The target was the UPF0102 protein BGO39_27430, from unclassified Chloroflexota.

Target sequence, possibly one domain of the protein: MERRARKTLGNLGERLAAGKLTEMGYRIISTNWRCEIGELDIVAWHGDCLTFVEVRTRRGGRAGTPEESITPVKRQRLQNLVEAYLISHTELQDGKGQPPPCRVDLAAVEFEPGGKLVRLDLIENIIN

Starting nanobody, numbered sequentially along its chain: QVQLQESGGGLVQAGGSLRLSCAASGRTSGLFTMGWFRQAPGKEREFVTAIRRVFGNTNYADSVKGRFTISRDNAKNTAYLQMNSLKPEDTAVYYCAGGSSLRPGEEESYDYWGQGTQVTVSS

Here is the predicted structure of the unmutated complex.
Amino acid sequence: MERRARKTLGNLGERLAAGKLTEMGYRIISTNWRCEIGELDIVAWHGDCLTFVEVRTRRGGRAGTPEESITPVKRQRLQNLVEAYLISHTELQDGKGQPPPCRVDLAAVEFEPGGKLVRLDLIENIIN
Amino acid sequence: QVQLQESGGGLVQAGGSLRLSCAASGRTSGLFTMGWFRQAPGKEREFVTAIRRVFGNTNYADSVKGRFTISRDNAKNTAYLQMNSLKPEDTAVYYCAGGSSLRPGEEESYDYWGQGTQVTVSS
Repeated sequence: MERRARKTLGNLGERLAAGKLTEMGYRIISTNWRCEIGELDIVAWHGDCLTFVEVRTRRGGRAGTPEESITPVKRQRLQNLVEAYLISHTELQDGKGQPPPCRVDLAAVEFEPGGKLVRLDLIENIIN
Repeated sequence: QVQLQESGGGLVQAGGSLRLSCAASGRTSGLFTMGWFRQAPGKEREFVTAIRRVFGNTNYADSVKGRFTISRDNAKNTAYLQMNSLKPEDTAVYYCAGGSSLRPGEEESYDYWGQGTQVTVSS
């Protein structure tokens, strides 16, 4: 039950993050894109920048910062996933064969114990 | 459909330096990884180093770590290998390689290869 509740909460967090990004003018082109090495939560254009948004969802309000959870291992994994996405989507390259400018962002999503959304922060460029 | 051309090889004294270049031309859209391999006489070709396009991540063989530095200029589709503190055991033909592999040490995952350039380090 706890494991299933966390999965359901994560799915809700991803939907809420996607909705917020759309309201902010992002154009989402993929959600939950999978390859052999993992999954990308949200892929979206923000202007000319191709943005990969990692979604982190919590309940209960006690928190360290979302950035503290991005370890070197997680950072490398996200970089590999972005590269795998670009390798699979060469149609995104410009007329000179260059990939678009890219950014990896973090969406921190937090719920009250009762299930109401109390935080949705976008932290830009967490891999830099 | 991609051409890779190495340059900068030659003869150098032990302790010296050389800088190799690898220029890519043609349909370079698949060159997410560019790297260097080397083959000494009587030995198997071995991985030296590689660099990725998007985040610039690098990998080095243990035998060259700290002495060799790879870089790339994505606008020119060119990779560079700065070789410092050269040793006689670095003597080899150096091959530029390119591809889209996420496994840079695996020779068979590279689609394009240069003709090679000789590096000779005299003692």

Nothing here was measured; all structures and outcomes came from computational prediction.

The first design changed binder Phe32 to Leu and Phe55 to Tyr. Phe32, in CDR1, had rested on target Leu86 and Ile87, and Phe55, in CDR2, on target Gln79, Val82, Glu83 and Ile127. Introduced into the binder, these mutations severely compromised predicted affinity, so the starting nanobody remained the working design. No reliable complex emerged. Leucine may have covered the hydrophobic patch less well than a ring, although the two effects could not be separated.

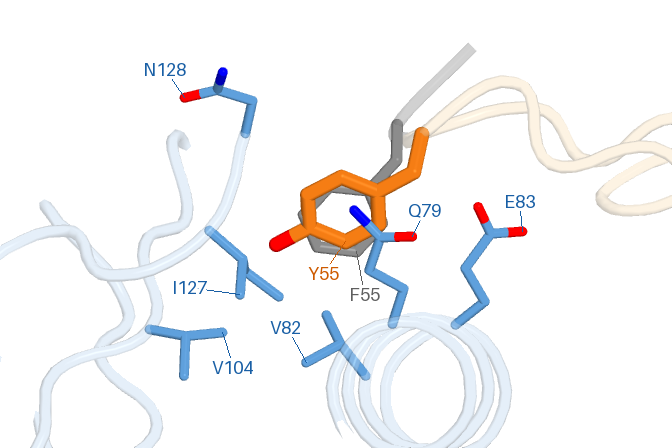
Binder Phe55 to Tyr, with the old side chain in gray, the new one in orange, and target residues including Gln79, Val82 and Ile127 in blue. Each close-up shows one of several predicted models, with close polar atoms joined by dashes; the text follows the consensus of the predictions, so the two can differ.

The next design paired binder Phe32 to Leu, again opposite target Leu86 and Ile87, with Arg52 to Asn in CDR2. The arginine had formed a salt bridge with target Glu83 and a hydrogen bond with Asn80. As long as both mutations were included, the binder was expected to fall far short of the working design. Its placement was uncertain, but a short, neutral asparagine could not have replaced that salt bridge.

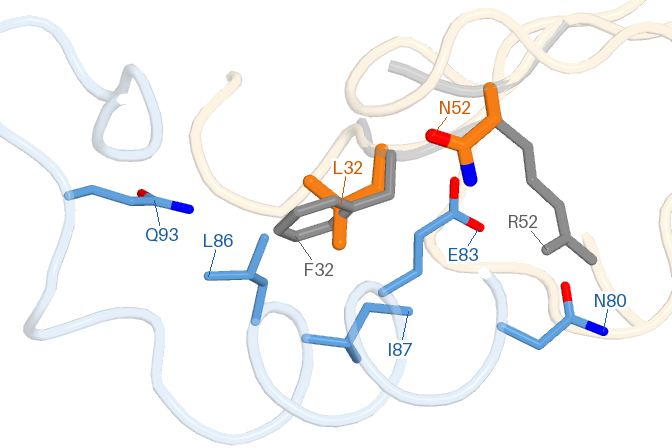
Binder Phe32 to Leu and Arg52 to Asn, laid onto the earlier pose beside target Asn80, Glu83, Leu86 and Ile87.

The same binder positions, which spanned the target helix from Asn80 to Ile87, were then changed differently: Phe32 to Gly and Arg52 to Tyr. This variant showed greatly reduced predicted binding and could not be positioned with confidence. Glycine offered no side chain and tyrosine no positive charge, so both hydrophobic packing and charge pairing probably suffered.

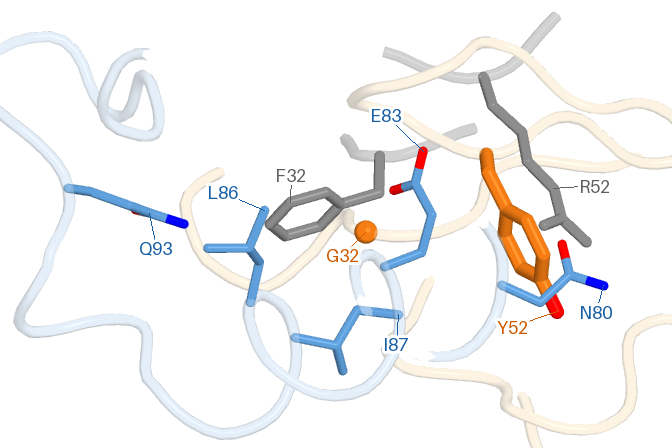
Binder Phe32 to Gly and Arg52 to Tyr, near target Asn80, Glu83, Leu86 and Ile87.

Next came binder Ser29 to Phe in CDR1 and Gly105 to Arg in CDR3. The serine had made a backbone hydrogen bond with target Gln93, while the glycine had no lasting contact. Together, the mutations gave an improved predicted affinity, and both entered the working design. Phe29 lay against target Thr90, Gln93, Gly97, Gln98 and Pro99, whereas Arg105 found no steady partner. Binder Val54 lost its packing with target Leu86, as did binder Phe55 with target Glu83. The new ring's broad coverage of the target loop was the likelier source of the gain, though it was not tested alone.

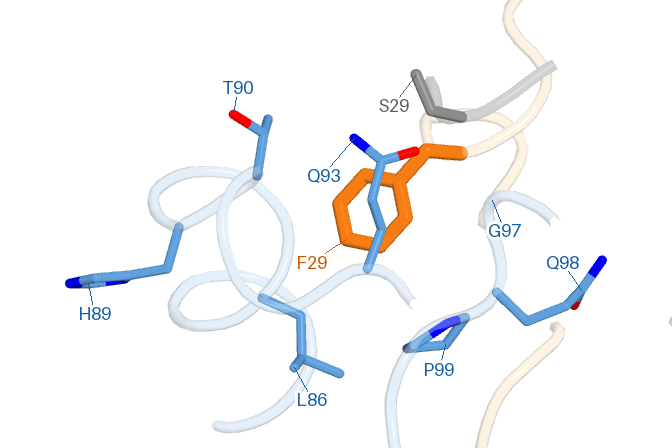
Binder Ser29 to Phe, with target Thr90, Gln93 and Gly97 through Pro99.

On that background, binder Phe29 to Leu was combined with Phe55 to Tyr. One ring had covered the target loop, and the other had met target Gln79, Val82 and Ile127. With this pair included, the binder was predicted to underperform the working design. Leu29 reached only target Gln93 and Gly97, while Tyr55 kept its packing and added a backbone hydrogen bond with target Glu83. Target Gln98 gained a hydrogen bond from binder Arg53 but lost its backbone bond with framework Asn74. Thinner coverage of the loop seemed the most plausible cost.

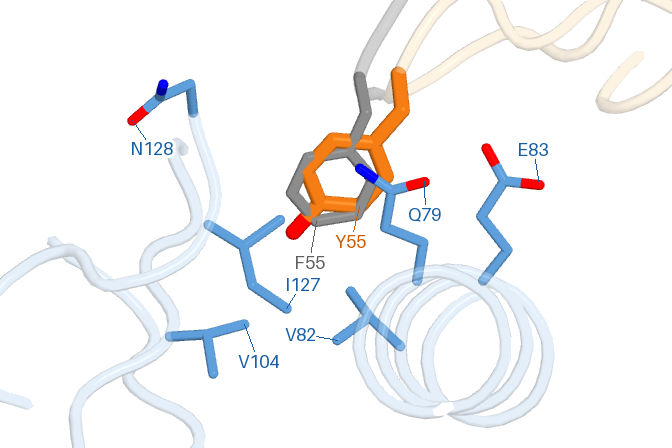
Binder Phe55 to Tyr, among target Gln79, Val82, Glu83 and Ile127.

Another design returned binder Phe29 to Ser and changed Arg53, in CDR2, to Trp. Both old side chains had leaned on the target loop, sharing Pro99. The variant showed far weaker computed binding, with no dependable pose. The starting nanobody had docked with Ser29, which suggested that the bulky tryptophan added a problem of its own.

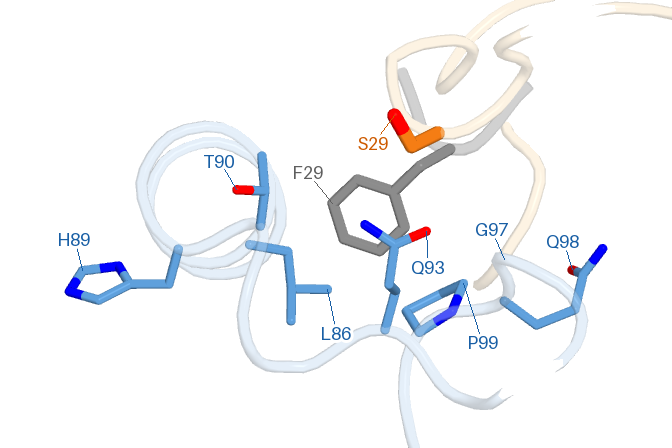
Binder Phe29 to Ser, laid onto the earlier pose near target Thr90, Gln93 and Pro99.

Binder Phe29 to Ser was then tried with Leu102 to Phe in CDR3. Phe29 had covered the target loop, whereas Leu102 had only grazed target Ile37, Asn80 and Glu83. Once introduced, these mutations lowered the modelled affinity. Phe102 settled against those target residues and Ala84, and binder Arg53 gained a hydrogen bond to target Gln98, but Ser29 merely brushed target Gln93 and Gly97. The added packing apparently could not repay the loss at the loop.

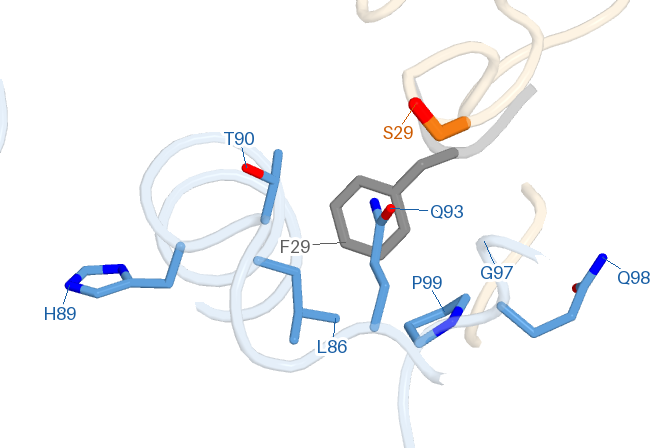
Binder Phe29 to Ser, facing target Gln93, Gly97, Gln98 and Pro99.

The following design changed binder Phe29 to Lys and Phe55 to Ile, replacing the ring on the target loop and the ring beside target Val82 and Ile127. As long as it carried both, the binder was expected to trail the working design badly. No clear binding arrangement was found. A flexible, charged lysine and a branched isoleucine were probably poor substitutes for flat aromatic surfaces.

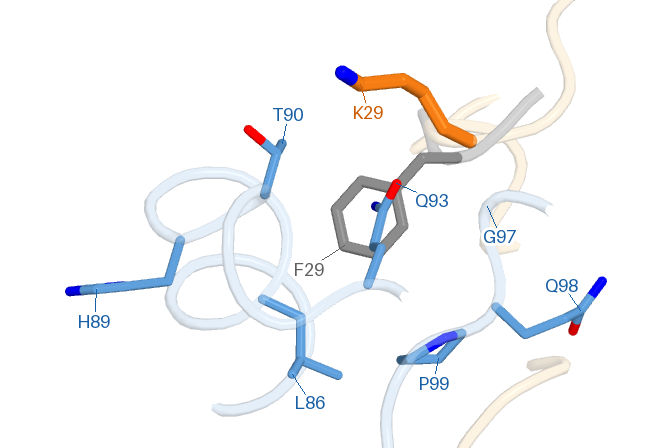
Binder Phe29 to Lys, near target Leu86, Thr90, Gln93 and Pro99.

Binder Phe29 to Ser next appeared alongside Asn57 to Tyr in CDR2. The phenylalanine had lain on the target loop, and the asparagine had hydrogen-bonded to target Gln79. This variant showed sharply reduced predicted binding, and its pose was unresolved. Beyond the missing ring at position 29, tyrosine may have been too long to reproduce a close polar contact.

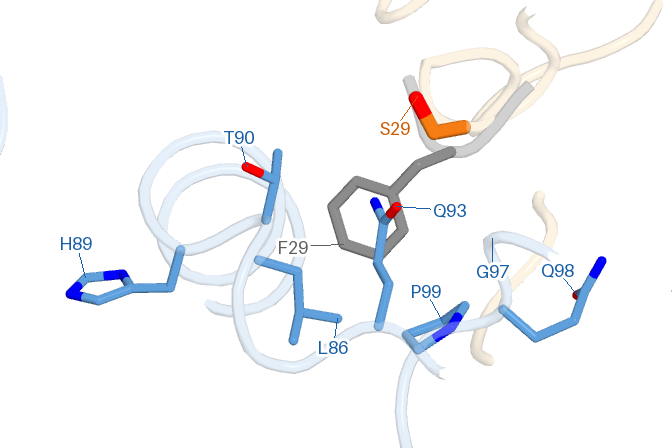
Binder Phe29 to Ser, with target His89, Thr90, Gln93 and Pro99.

Then binder Val54 to Leu, in CDR2, was paired with Leu102 to Phe. The valine had rested on target Glu83, and Leu102 had skimmed target Ile37, Asn80 and Glu83. Introduced into the binder, the pair improved predicted affinity and joined Phe29 and Arg105 in the working design. Phe102 packed against target Ile37, Asn80 and Ala84, while Leu54 made only light contact with target Val82, Glu83, Leu86 and Pro99. The larger ring plausibly closed a gap, this time with Phe29 still present, although Leu54 may have contributed.

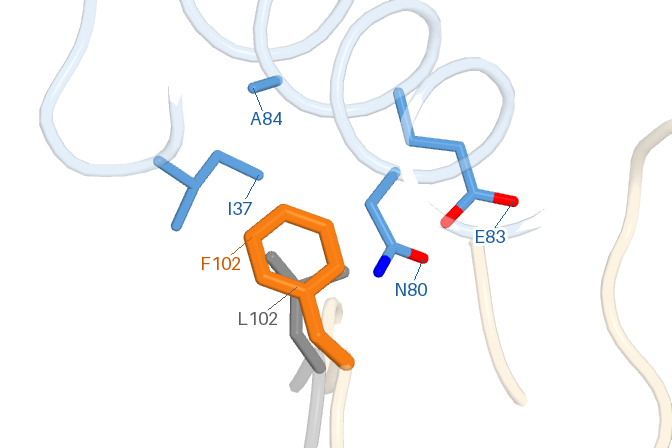
Binder Leu102 to Phe, beside target Ile37, Asn80, Glu83 and Ala84.

From there, a design changed binder Phe32 to Trp and Arg53 to Asn. Phe32 had been touching target Glu83, Leu86 and Ile87, and Arg53 target Pro99. With these included, the binder was predicted to bind far less well than the working design. The pose shifted, and neither new residue held a contact. Binder Phe29 lost target Thr90 and Gln98, and binder Asn74 lost its bond to Gln98. Tryptophan may have been too large to sit against the helix without moving the nanobody.

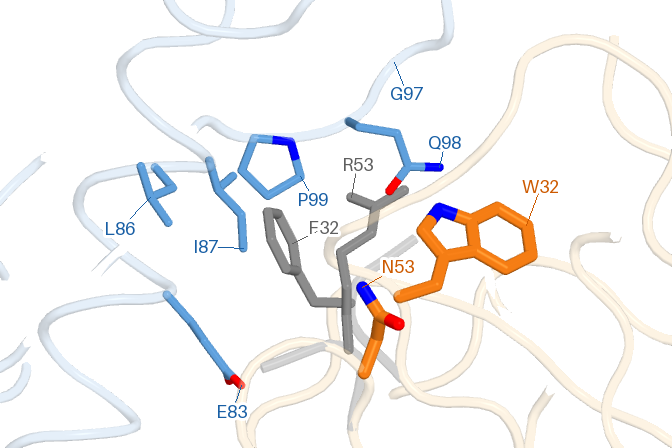
Binder Phe32 to Trp and Arg53 to Asn, near target Glu83, Leu86, Ile87 and Pro99.

Binder Arg53 to Trp was next combined with Phe55 to Leu. The arginine had met target Pro99, and the phenylalanine target Gln79, Val82 and Ile127. The variant showed much poorer computed binding and yielded no trustworthy complex. Extra bulk near the loop, lost aromatic packing near the helix, or both could have been responsible.

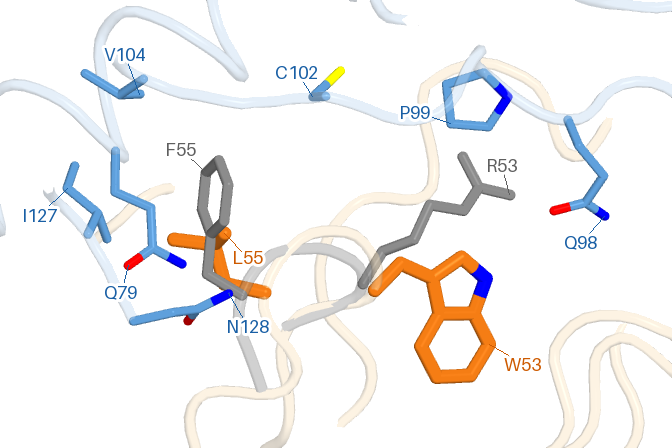
Binder Arg53 to Trp and Phe55 to Leu, laid onto the earlier pose near target Gln79, Pro99 and Ile127.

The next mutations were binder Phe32 to Tyr and Arg53 to Lys, at residues that had contacted target Glu83, Leu86 and Ile87, and target Pro99, respectively. Together they gave a heavily compromised predicted affinity. Tyr32 retained only target Ile87, and Lys53 hydrogen-bonded to target Gln98. Binder Leu54 gained packing on target Glu83 and Leu86, but binder Phe29 lost target Leu86, Gln98 and Pro99. Even an added hydroxyl at position 32 may have unsettled the way CDR1 sat on this hydrophobic surface.

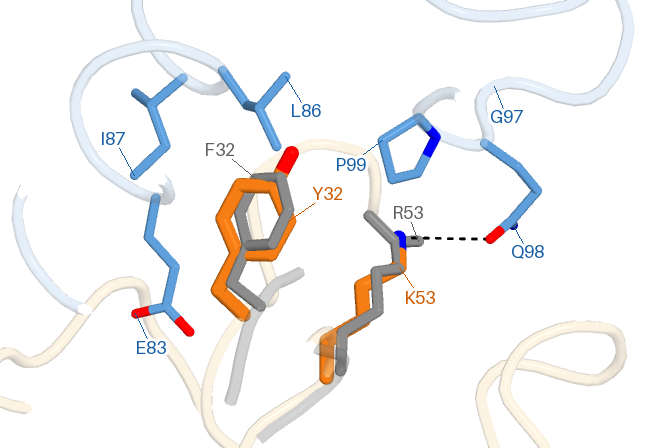
Binder Phe32 to Tyr and Arg53 to Lys, with target Leu86, Ile87, Gln98 and Pro99.

Another design joined binder Phe29 to Ser with Ser100 to Val in CDR3. Phe29 had by now covered target Leu86, Thr90, Gln93, Gln98 and Pro99, and Ser100 had touched target Ile87. As long as both mutations were present, the binder was expected to lag far behind the working design. Val100 still met Ile87, but Ser29 scarcely reached target Gln93 and Gly97. Uncovering the loop probably hurt, with no new partner for the valine to offset it.

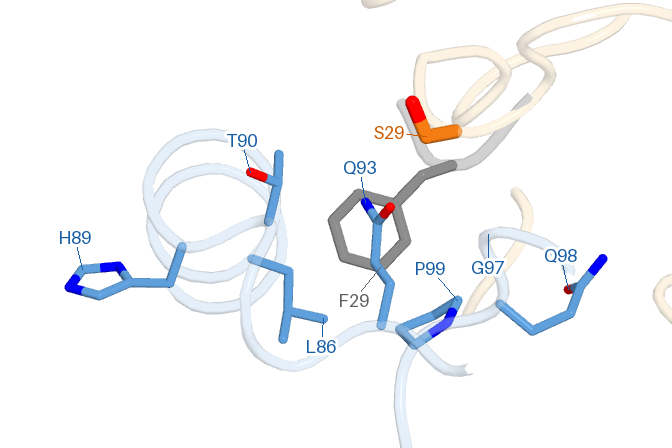
Binder Phe29 to Ser, opposite target Leu86, Thr90, Gln93, Gln98 and Pro99.

Binder Arg52 to His was then tried with Ser100 to Asp. The arginine had engaged target Gln79, Asn80 and Glu83, and the serine target Ile87. This variant showed reduced predicted binding. In a shifted pose, His52 hydrogen-bonded to target Gln79 and Glu83 without the salt bridge, Asp100 had no stable contact, and binder Phe102 lost target Ile37. Histidine seemed only a partial replacement for arginine, and a carboxylate probably suited the nonpolar Ile87 poorly.

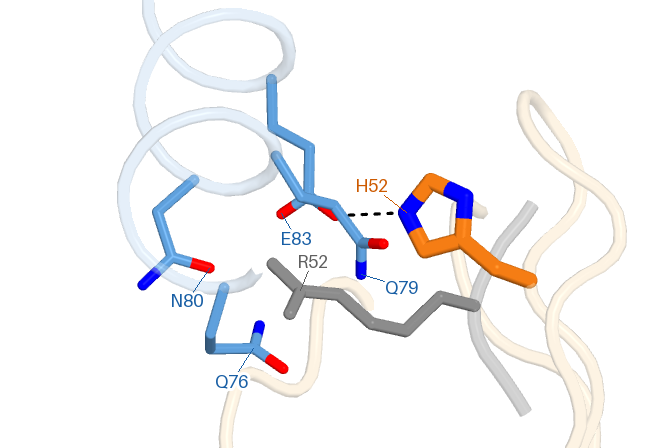
Binder Arg52 to His, beside target Gln76, Gln79, Asn80 and Glu83.

Next, binder Phe32 to Trp accompanied Arg52 to Leu. The old residues had shared target Glu83, with the ring also on target Leu86 and Ile87 and the arginine on Gln79 and Asn80. Placed in the binder, the mutations cut modelled affinity steeply and left its position in doubt. Leucine could supply neither a salt bridge nor a side-chain hydrogen bond, and tryptophan may again have crowded the helix.

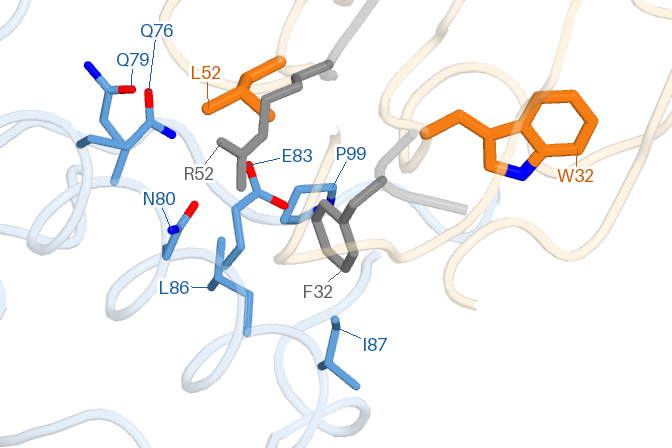
Binder Arg52 to Leu and Phe32 to Trp, near target Gln79, Asn80, Glu83, Leu86 and Ile87.

A further design changed binder Phe29 to Met and Phe32 to Met. These rings had covered the target loop and the adjoining helix, both touching target Leu86. With the methionines included, the binder was predicted to underperform the working design by a wide margin. No convincing pose emerged. Methionine is hydrophobic but flexible, so the shape and rigidity of at least one ring probably mattered.

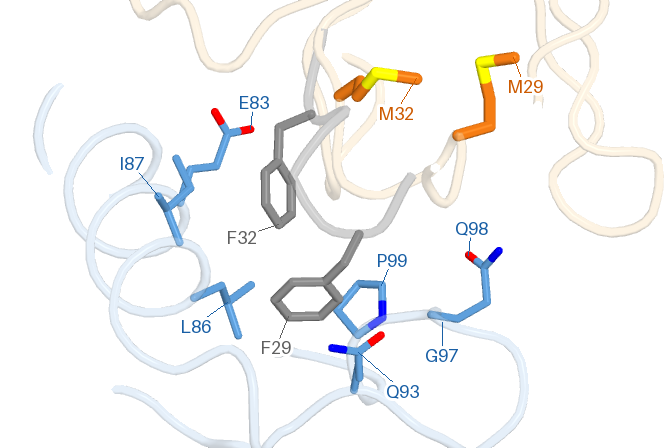
Binder Phe29 to Met and Phe32 to Met, laid onto the earlier pose beside target Leu86, Ile87, Gln93 and Pro99.

Binder Leu31 to Ile, in CDR1, was then paired with Arg53 to Met. The leucine had made no persistent contact, and the arginine had rested on target Pro99. The variant showed improved predicted binding and became the working design. Neither new residue touched the target steadily, and binder Phe102 lost its packing with target Ile37 and Asn80. The contacts did not explain the gain.

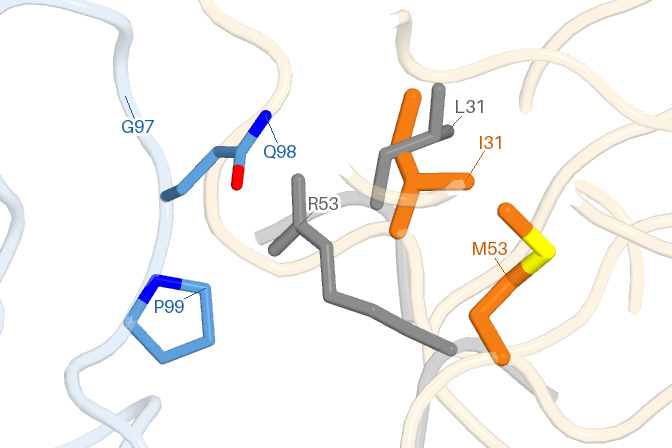
Binder Leu31 to Ile and Arg53 to Met, with target Gly97, Gln98 and Pro99.

That design was the best overall, with a confidently modelled interface and far better predicted binding than the start. It carried Ser29 to Phe, Leu31 to Ile, Arg53 to Met, Val54 to Leu, Leu102 to Phe and Gly105 to Arg.

Its sequence was: QVQLQESGGGLVQAGGSLRLSCAASGRTFGIFTMGWFRQAPGKEREFVTAIRMLFGNTNYADSVKGRFTISRDNAKNTAYLQMNSLKPEDTAVYYCAGGSSFRPREEESYDYWGQGTQVTVSS

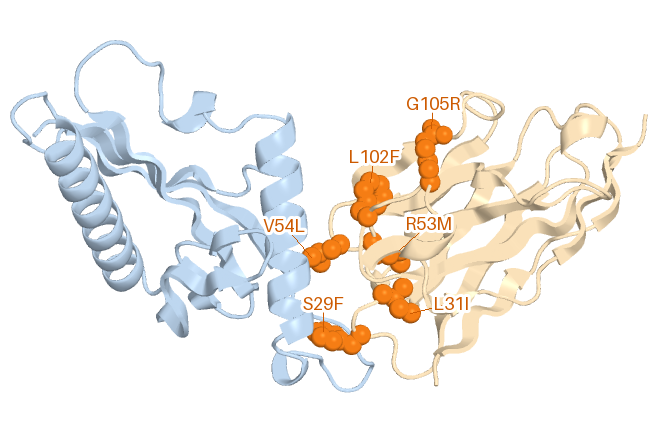
The whole final complex, with the target in pale blue, the binder in pale orange, and side chains that differ from the start as orange spheres.

So what did this target want from a binder? The predictions favored phenylalanine at binder position 29, covering target Leu86, Thr90 and the loop from Gln93 to Pro99; at position 32, against target Glu83, Leu86 and Ile87; and at position 55, against target Gln79, Val82 and Ile127. Beside these rings they favored a long, positive side chain, binder Arg52, pairing with target Glu83 and hydrogen-bonding to Gln79 and Asn80. Binder Asn57 added a hydrogen bond to target Gln79, and framework Asn74 a backbone bond with target Gln98.

Binder Ile31, Met53, Leu54, Phe102 and Arg105 arrived in improved designs, but none was among the main final contacts, and because mutations always came in pairs, their individual worth stayed uncertain. The predictions disfavored designs that gave up the ring at position 29, replaced Phe32 or Phe55 even with another aromatic, removed the charge at 52, or put a large aromatic at 53 or 57. Above all, they favored flat, nonpolar rings of phenylalanine's size along the target's helix and loop, with the salt bridge to target Glu83 intact.